# Shaping a nanobody against LppE

A tryptophan on a β-strand is the most distinctive residue at this site on LppE, a probable lipoprotein from *Mycobacterium tuberculosis*. Its indole offers a binder both a broad nonpolar face and a hydrogen-bond donor.

Target sequence: CGQAQTVPRKAARLTIDGVTHTTRPATCSQEHSYRTIDIRNHDSTVQAVVLLSGDRVIPQWVKIRNVDGFNGSFWHGGVGNARADRARNTYTVAGSAYGISSKKPNTVVSTDFNILAEC

Starting nanobody (VHH): QLQLVETGGGLVKPGGSLRLSCVVSGFPFNILILAWVRQAPGKELEWVSSILIFLELGYYEDSVKGRFTISTDNAKNTLYLQMSSLKPEDTAVYYCARRSYSSGSMDYWGQGTQVTVSS

Here is the predicted structure of the unmutated complex.
């Protein structure tokens, strides 16, 4: 719990609908005050974009492509809800996204997500 | 105030083709989940197809797979339904609709456009 561990960039963790995926380290980029966090796991992708405003981290969108057949998104001020936090180089983005599961294409579902990634 | 306006319906012979259009305004187009829904005379509403616009990913009801294609032109805020190999049982009023993020049902509807497939 309190152990500090010096390791190479840590694997990202992606929890969708309560199922956790440990993935290769996230790819991060920055444009102005916007931090982009890209996570890839085989043919699945998740992109989170946050606005860095002083000490605040304001999630702008999360796009989820083909994670256990789910495709969906969160959009600030529009679709879903999210909160984001940063501790040093580690980001947490968590909330709910709306989308469609390929198993039930006739329905729209709300799906919880939790993203833990080191930039 | 989201608005949806369908056009392109008409009379067509069996085996023919028709393209429906739905012009969307009043909400950011890219983040929408849109659907085509139809109602044949005396029948209940039937989901035909949905699209996740941000992924350009379409989903189809089994009876129209391979015959209908859902697509968008994001520059024109327009949703399309290309219908081919039309059959008399495709006769219906076709509606463009948005999937509700809270209830999962369709919360905004166009006025509908009539498609009649008849000799």
């Amino acid at each position: 719990c309190g152990q500090a561990q010096t390791v190479p960039r840590k694997a990202a963790r992606l929890t969708i609908d309560g199922v956790t995926h440990t993935t290769r380290p996230a790819t991060c980029s920055q444009e102005h005050s916007y931090r982009t966090i890209d996570i890839r796991n085989h043919d699945s992708t998740v992109q989170a974009v946050v606005l860095l405003s002083g000490d605040r981290v304001i999630p702008q969108w999360v796009k989820i492509r083909n994670v256990d057949g789910f495709n969906g998104s969160f959009w600030h001020g529009g679709v879903g809800n999210a909160r984001a936090d940063r501790a040093r180089n580690t980001y947490t983005v968590a909330g709910s996204a709306y989308g469609i599961s390929s198993k039930k294409p006739n329905t729209v579902v709300s799906t919880d997500f939790n993203i833990l990634a080191e930039c | 105030q989201l608005q949806l306006v369908e056009t392109g319906g008409g009379l067509v012979k069996p085996g023919g083709s028709l393209r429906l259009s739905c012009v969307v305004s009043g909400f950011p187009f890219n983040i929408l989940i849109l659907a085509w829904v139809r109602q044949a005379p005396g029948k209940e509403l039937e989901w035909v197809s949905s699209i996740l616009i941000f992924l350009e990913l379409g989903y189809y009801e089994d009876s129209v797979k391979g015959r209908f294609t859902i697509s968008t032109d994001n520059a024109k805020n327009t949703l399309y339904l290309q219908m081919s190999s039309l059959k008399p049982e495709d006769t219906a009023v076709y509606y463009c609709a948005r999937r509700s993020y809270s209830s999962g049902s369709m919360d905004y509807w166009g006025q509908g456009t009539q498609v009649t497939v008849s000799s």

All structures and binding effects here are computed, and none comes from experiment. Residues are numbered sequentially along each chain, not by an antibody scheme.

At the start, binder I31 and F54 lie against that tryptophan, target W75. The binder's L52, L55, L57 and Y59 gather around target N71, while its I33, W47 and R99 meet the target loop from P105 to V108. Each step mutates the best design so far, called the reference.

## 1. I31L

Predicted binding is essentially unchanged. In the binder's CDR1, leucine rests against target W75 as isoleucine does, suggesting that either shape covers the indole adequately. The mutation is not kept.

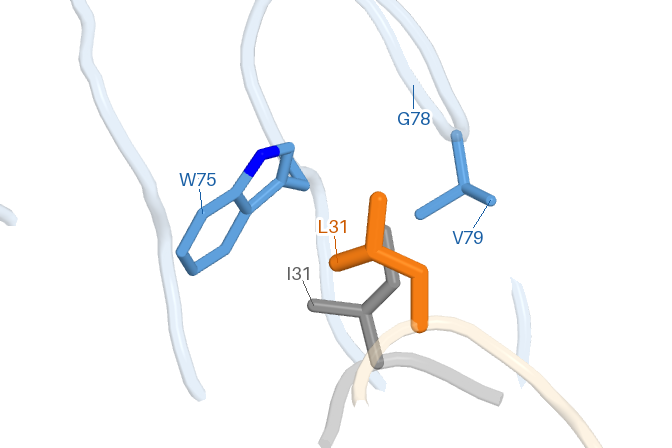
Binder I31L beside target W75, G78 and V79, with the old side chain gray, the new one orange and target residues blue. The close-ups each come from a single predicted structure, whose polar contacts are dashed; only those that persist from model to model count as bonds in the text.

## 2. F54N

This design ranks about level with the reference, which stays. In CDR2, phenylalanine spreads across target K63, G72, S73 and W75. Of these, asparagine retains W75 and forms a hydrogen bond to S73. The polar bond may compensate for the smaller contact surface.

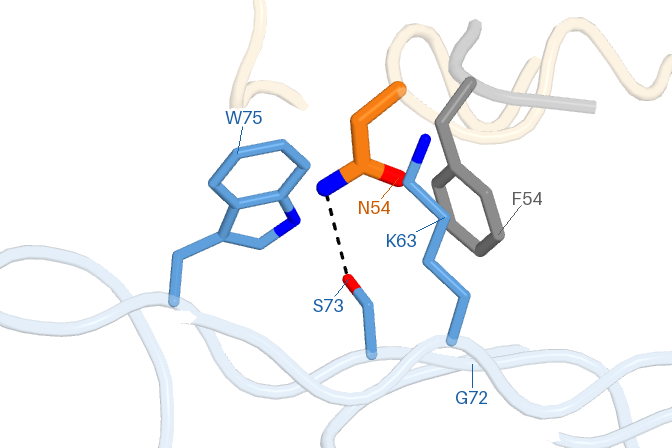
Binder F54N with target K63, G72, S73 and W75.

## 3. I31V/Y59V

Expected affinity hardly moves, and neither mutation is retained. Binder V31 still reaches target W75. In CDR2, V59 loses tyrosine's hydrogen bond to target N71 but remains against I100 and P105, so that bond appears dispensable in this combination.

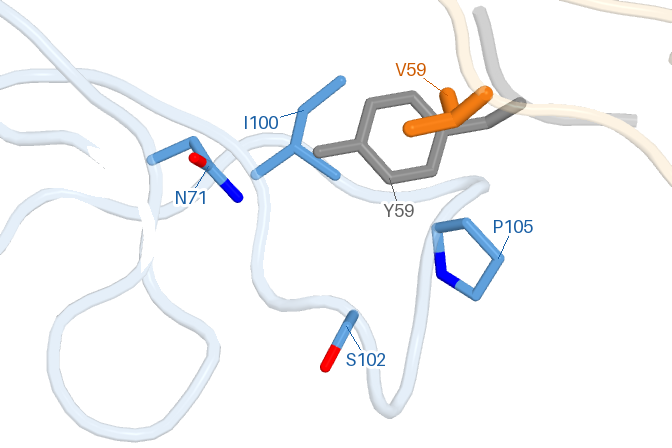
Binder Y59V near target N71, I100, S102 and P105.

## 4. N30G/R99I

The pair brings a large predicted loss and is discarded. Glycine removes a marginal CDR1 contact with target W75. In CDR3, isoleucine keeps arginine's contacts with target T107 and V108, but its side chain cannot hydrogen-bond to the N106 backbone. This step alone cannot apportion the loss.

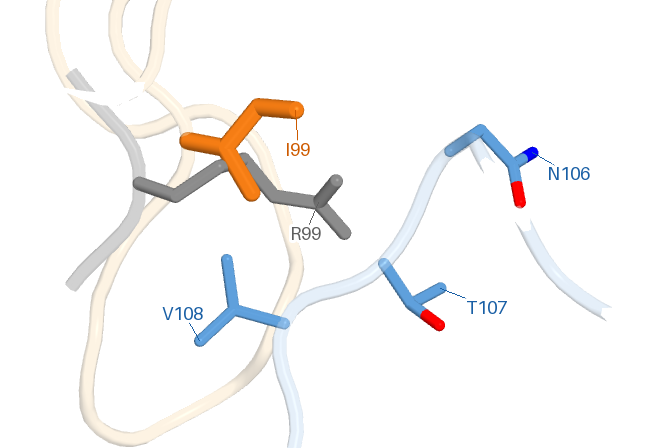
Binder R99I beside target N106, T107 and V108.

## 5. L52I/R99I

Predicted binding holds steady, so the reference stands. Binder I52 touches target N71 and I100 as leucine does, and binder I99 again lacks the bond to target N106. Elsewhere, binder P28 reaches target W75, and binder I33 gains target G99 and I100. These additions might offset a cost at binder position 99.

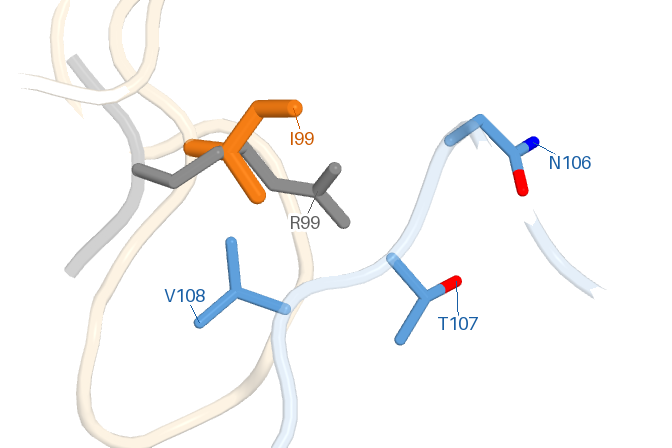
Binder R99I with target N106, T107 and V108.

## 6. I33V/L52I/R99L

There is no clear predicted gain or loss, and nothing is carried forward. V33 in CDR1 keeps target V108, while binder I52 adds target G99. Binder L99 lies against target N106 and V108 without arginine's hydrogen bond. New hydrogen bonds, from binder S50 to the target P105 backbone and from the binder G104 backbone to target T107, may make up for it.

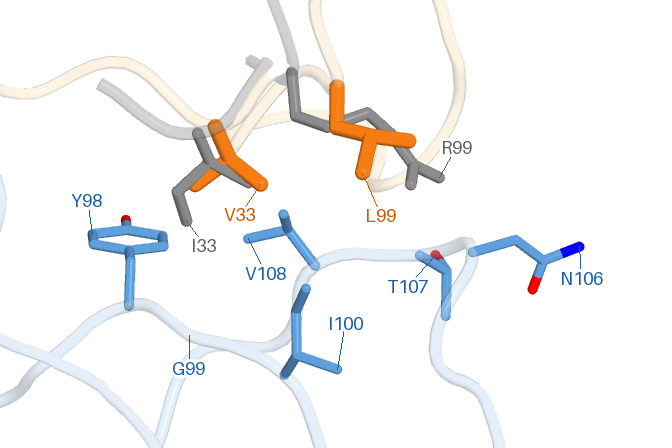
Binder R99L and I33V amid target Y98, G99, I100, N106, T107 and V108.

## 7. G58A/R99I

This variant is a far poorer predicted binder and is dropped. Position 58 in CDR2 makes no lasting target contact as either residue. Binder I99 keeps target V108 but loses N106 and T107. A new backbone hydrogen bond between binder G104 and target V108 apparently cannot compensate.

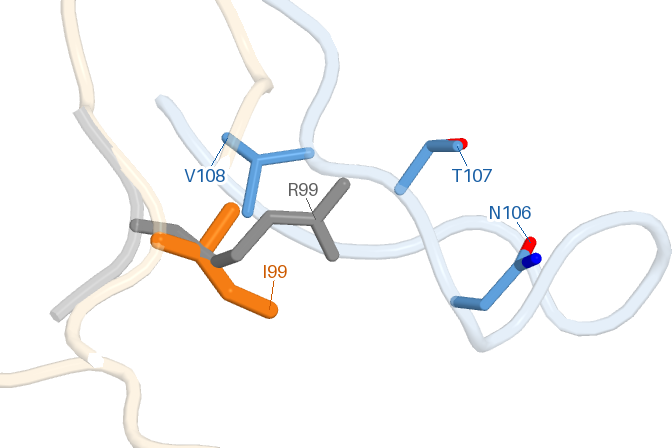
Binder R99I at the target loop residues N106, T107 and V108.

## 8. I31L/I33V/S105E

Together these mutations are expected to reduce affinity, and the reference remains. Binder L31 still meets target W75, but binder V33 only grazes target V108. Position 105 in CDR3 has no stable contact before or after. Looser packing or the added charge could be responsible, but the contacts do not settle it.

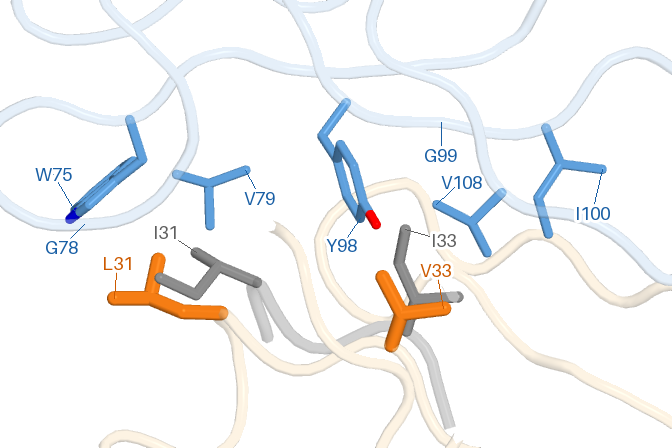
Binder I31L and I33V with target W75, G78, V79, Y98, G99, I100 and V108.

## 9. R99I

Alone, this mutation ranks far worse and is rejected. Isoleucine retains target V108 while giving up T107 and the hydrogen bond to the N106 backbone. Leucine also lacks that bond in step 6, so its absence is probably not the whole explanation. Isoleucine branches close to the backbone and may fit poorly here, although step 5 shows that context can erase the penalty.

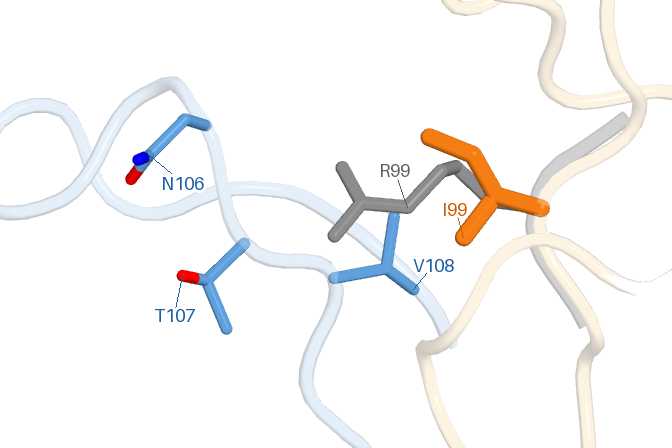
Binder R99I facing target N106, T107 and V108.

## 10. I33V/L57I/R99L

Predicted binding is improved, and all three mutations enter the reference. Binder V33 touches target I100 as well as V108, and binder I57 preserves the contact with target N71. Binder L99 trades arginine's hydrogen bond for packing against target N106, keeping V108. The target backbone gains hydrogen bonds at P105, from binder S50, and at V108, from the backbone of binder G104.

Step 6 differs only in placing isoleucine at binder position 52 instead of 57. Side-chain shape in CDR2 therefore seems to matter, though no single mutation can take the credit.

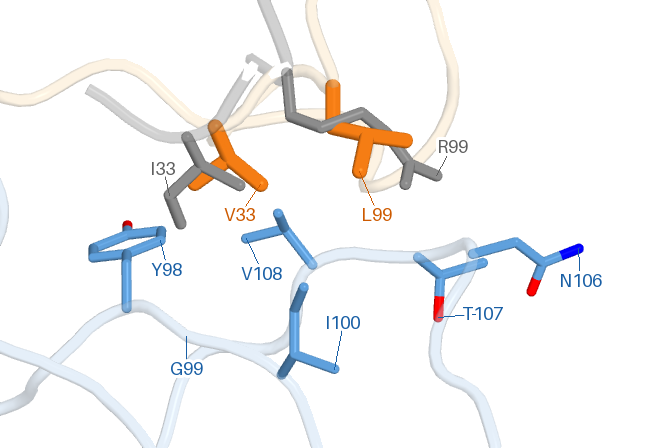
Binder R99L and I33V beside target Y98, G99, I100, N106, T107 and V108.

## 11. L52I/F54D

This pair is expected to enhance affinity and is carried forward. Binder I52 keeps target N71 and I100 but releases G99. Binder D54 gives up phenylalanine's contact with target K63, stays against W75, and hydrogen-bonds to both S73 and W75. A carboxylate can accept bonds from a serine hydroxyl and an indole NH, which plausibly explains the gain, although L52I may contribute.

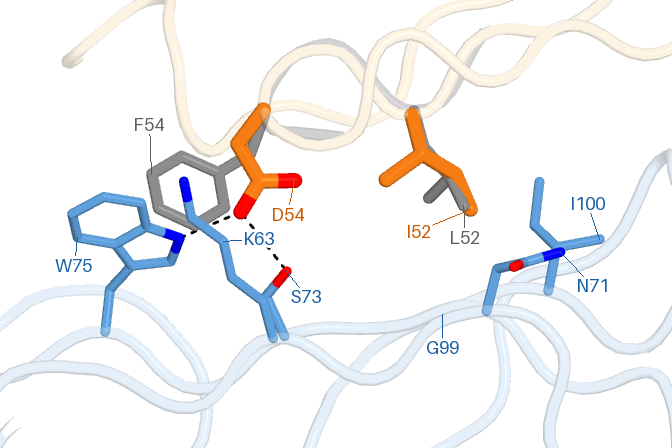
Binder F54D and L52I with target K63, N71, S73, W75, G99 and I100.

## 12. D54F/L99I/S105E

The result is a predicted loss, leaving the reference in place. Binder F54 spans target W61, K63, S73 and W75 but forfeits aspartate's hydrogen bonds. Binder I99 exchanges target N106 for T107, and the bond from binder S50 to target P105 disappears. Binder E105 again finds no steady partner. Any of the three could contribute.

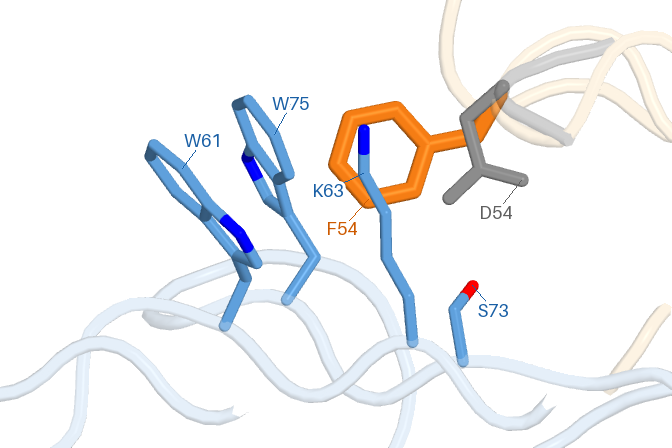
Binder D54F near target W61, K63, S73 and W75.

## 13. S50G/Y101V/G104E

The design ranks about the same and is not adopted. Binder G50 loses the hydrogen bond to the target P105 backbone, and binder E104 loses glycine's faint contacts with that loop. In CDR3, V101 keeps target Y98 and adds V108 and V109. The new packing may balance the losses.

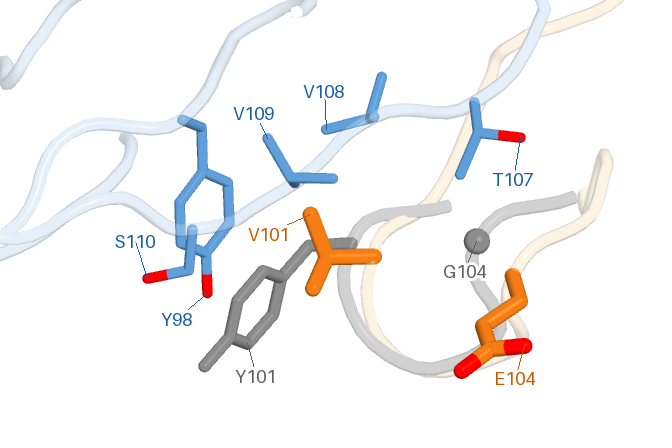
Binder Y101V and G104E with target Y98, T107, V108, V109 and S110.

## 14. L99S

A slight predicted gain makes this the reference. Serine retains target V108 but not N106. Binder V33 also loses target I100, and binder S50 its bond to target P105. These thinner contacts do not explain the improvement, but a large side chain seems unnecessary at binder position 99 in this background.

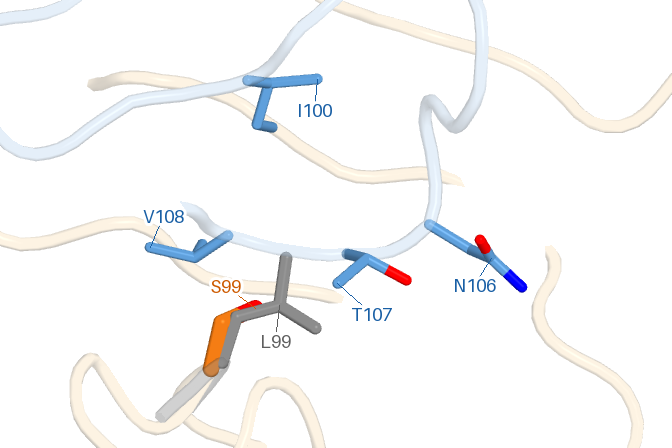
Binder L99S beside target I100, N106, T107 and V108.

## What the predictions favor

The best design comes from step 14. It carries I33V/L52I/F54D/L57I/R99S relative to the start, ranks far better, and has a confidently modelled interface.

Final sequence: QLQLVETGGGLVKPGGSLRLSCVVSGFPFNILVLAWVRQAPGKELEWVSSIIIDLEIGYYEDSVKGRFTISTDNAKNTLYLQMSSLKPEDTAVYYCARSSYSSGSMDYWGQGTQVTVSS

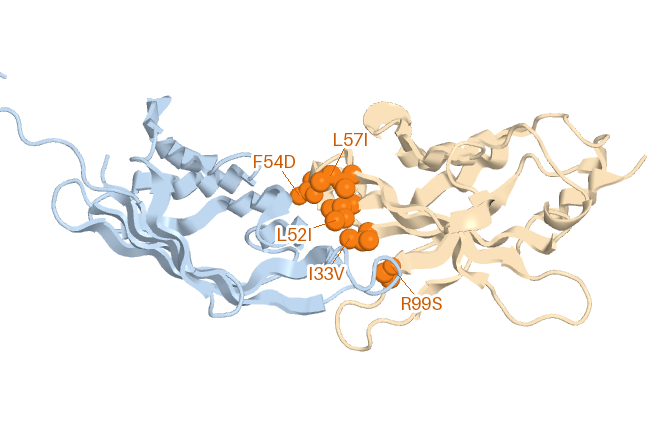
The final complex, with the target pale blue, the binder pale orange and side chains that differ from the start as orange spheres.

Around target W75, the predictions favor an aliphatic side chain at binder position 31 and a small hydrogen-bond acceptor at 54. Aspartate, introduced alongside I52, fares best there, while asparagine only matches phenylalanine.

Hydrophobic and aromatic residues carry most of the remaining interface. Binder I52, L55, I57 and Y59 cover the patch around target N71 and I100. Binder W47 meets target P105 and N106, binder V33 meets target V108, and binder Y101 lies against target V79 and Y98. The binder's W47 and L55 are never varied, so their preferences are unknown.

Facing target V108, binder position 99 accommodates leucine and does slightly better with serine. The predictions argue against isoleucine there, which usually accompanies a loss. More tentatively, they disfavor glutamate at binder position 105, which appears only in combinations that rank worse.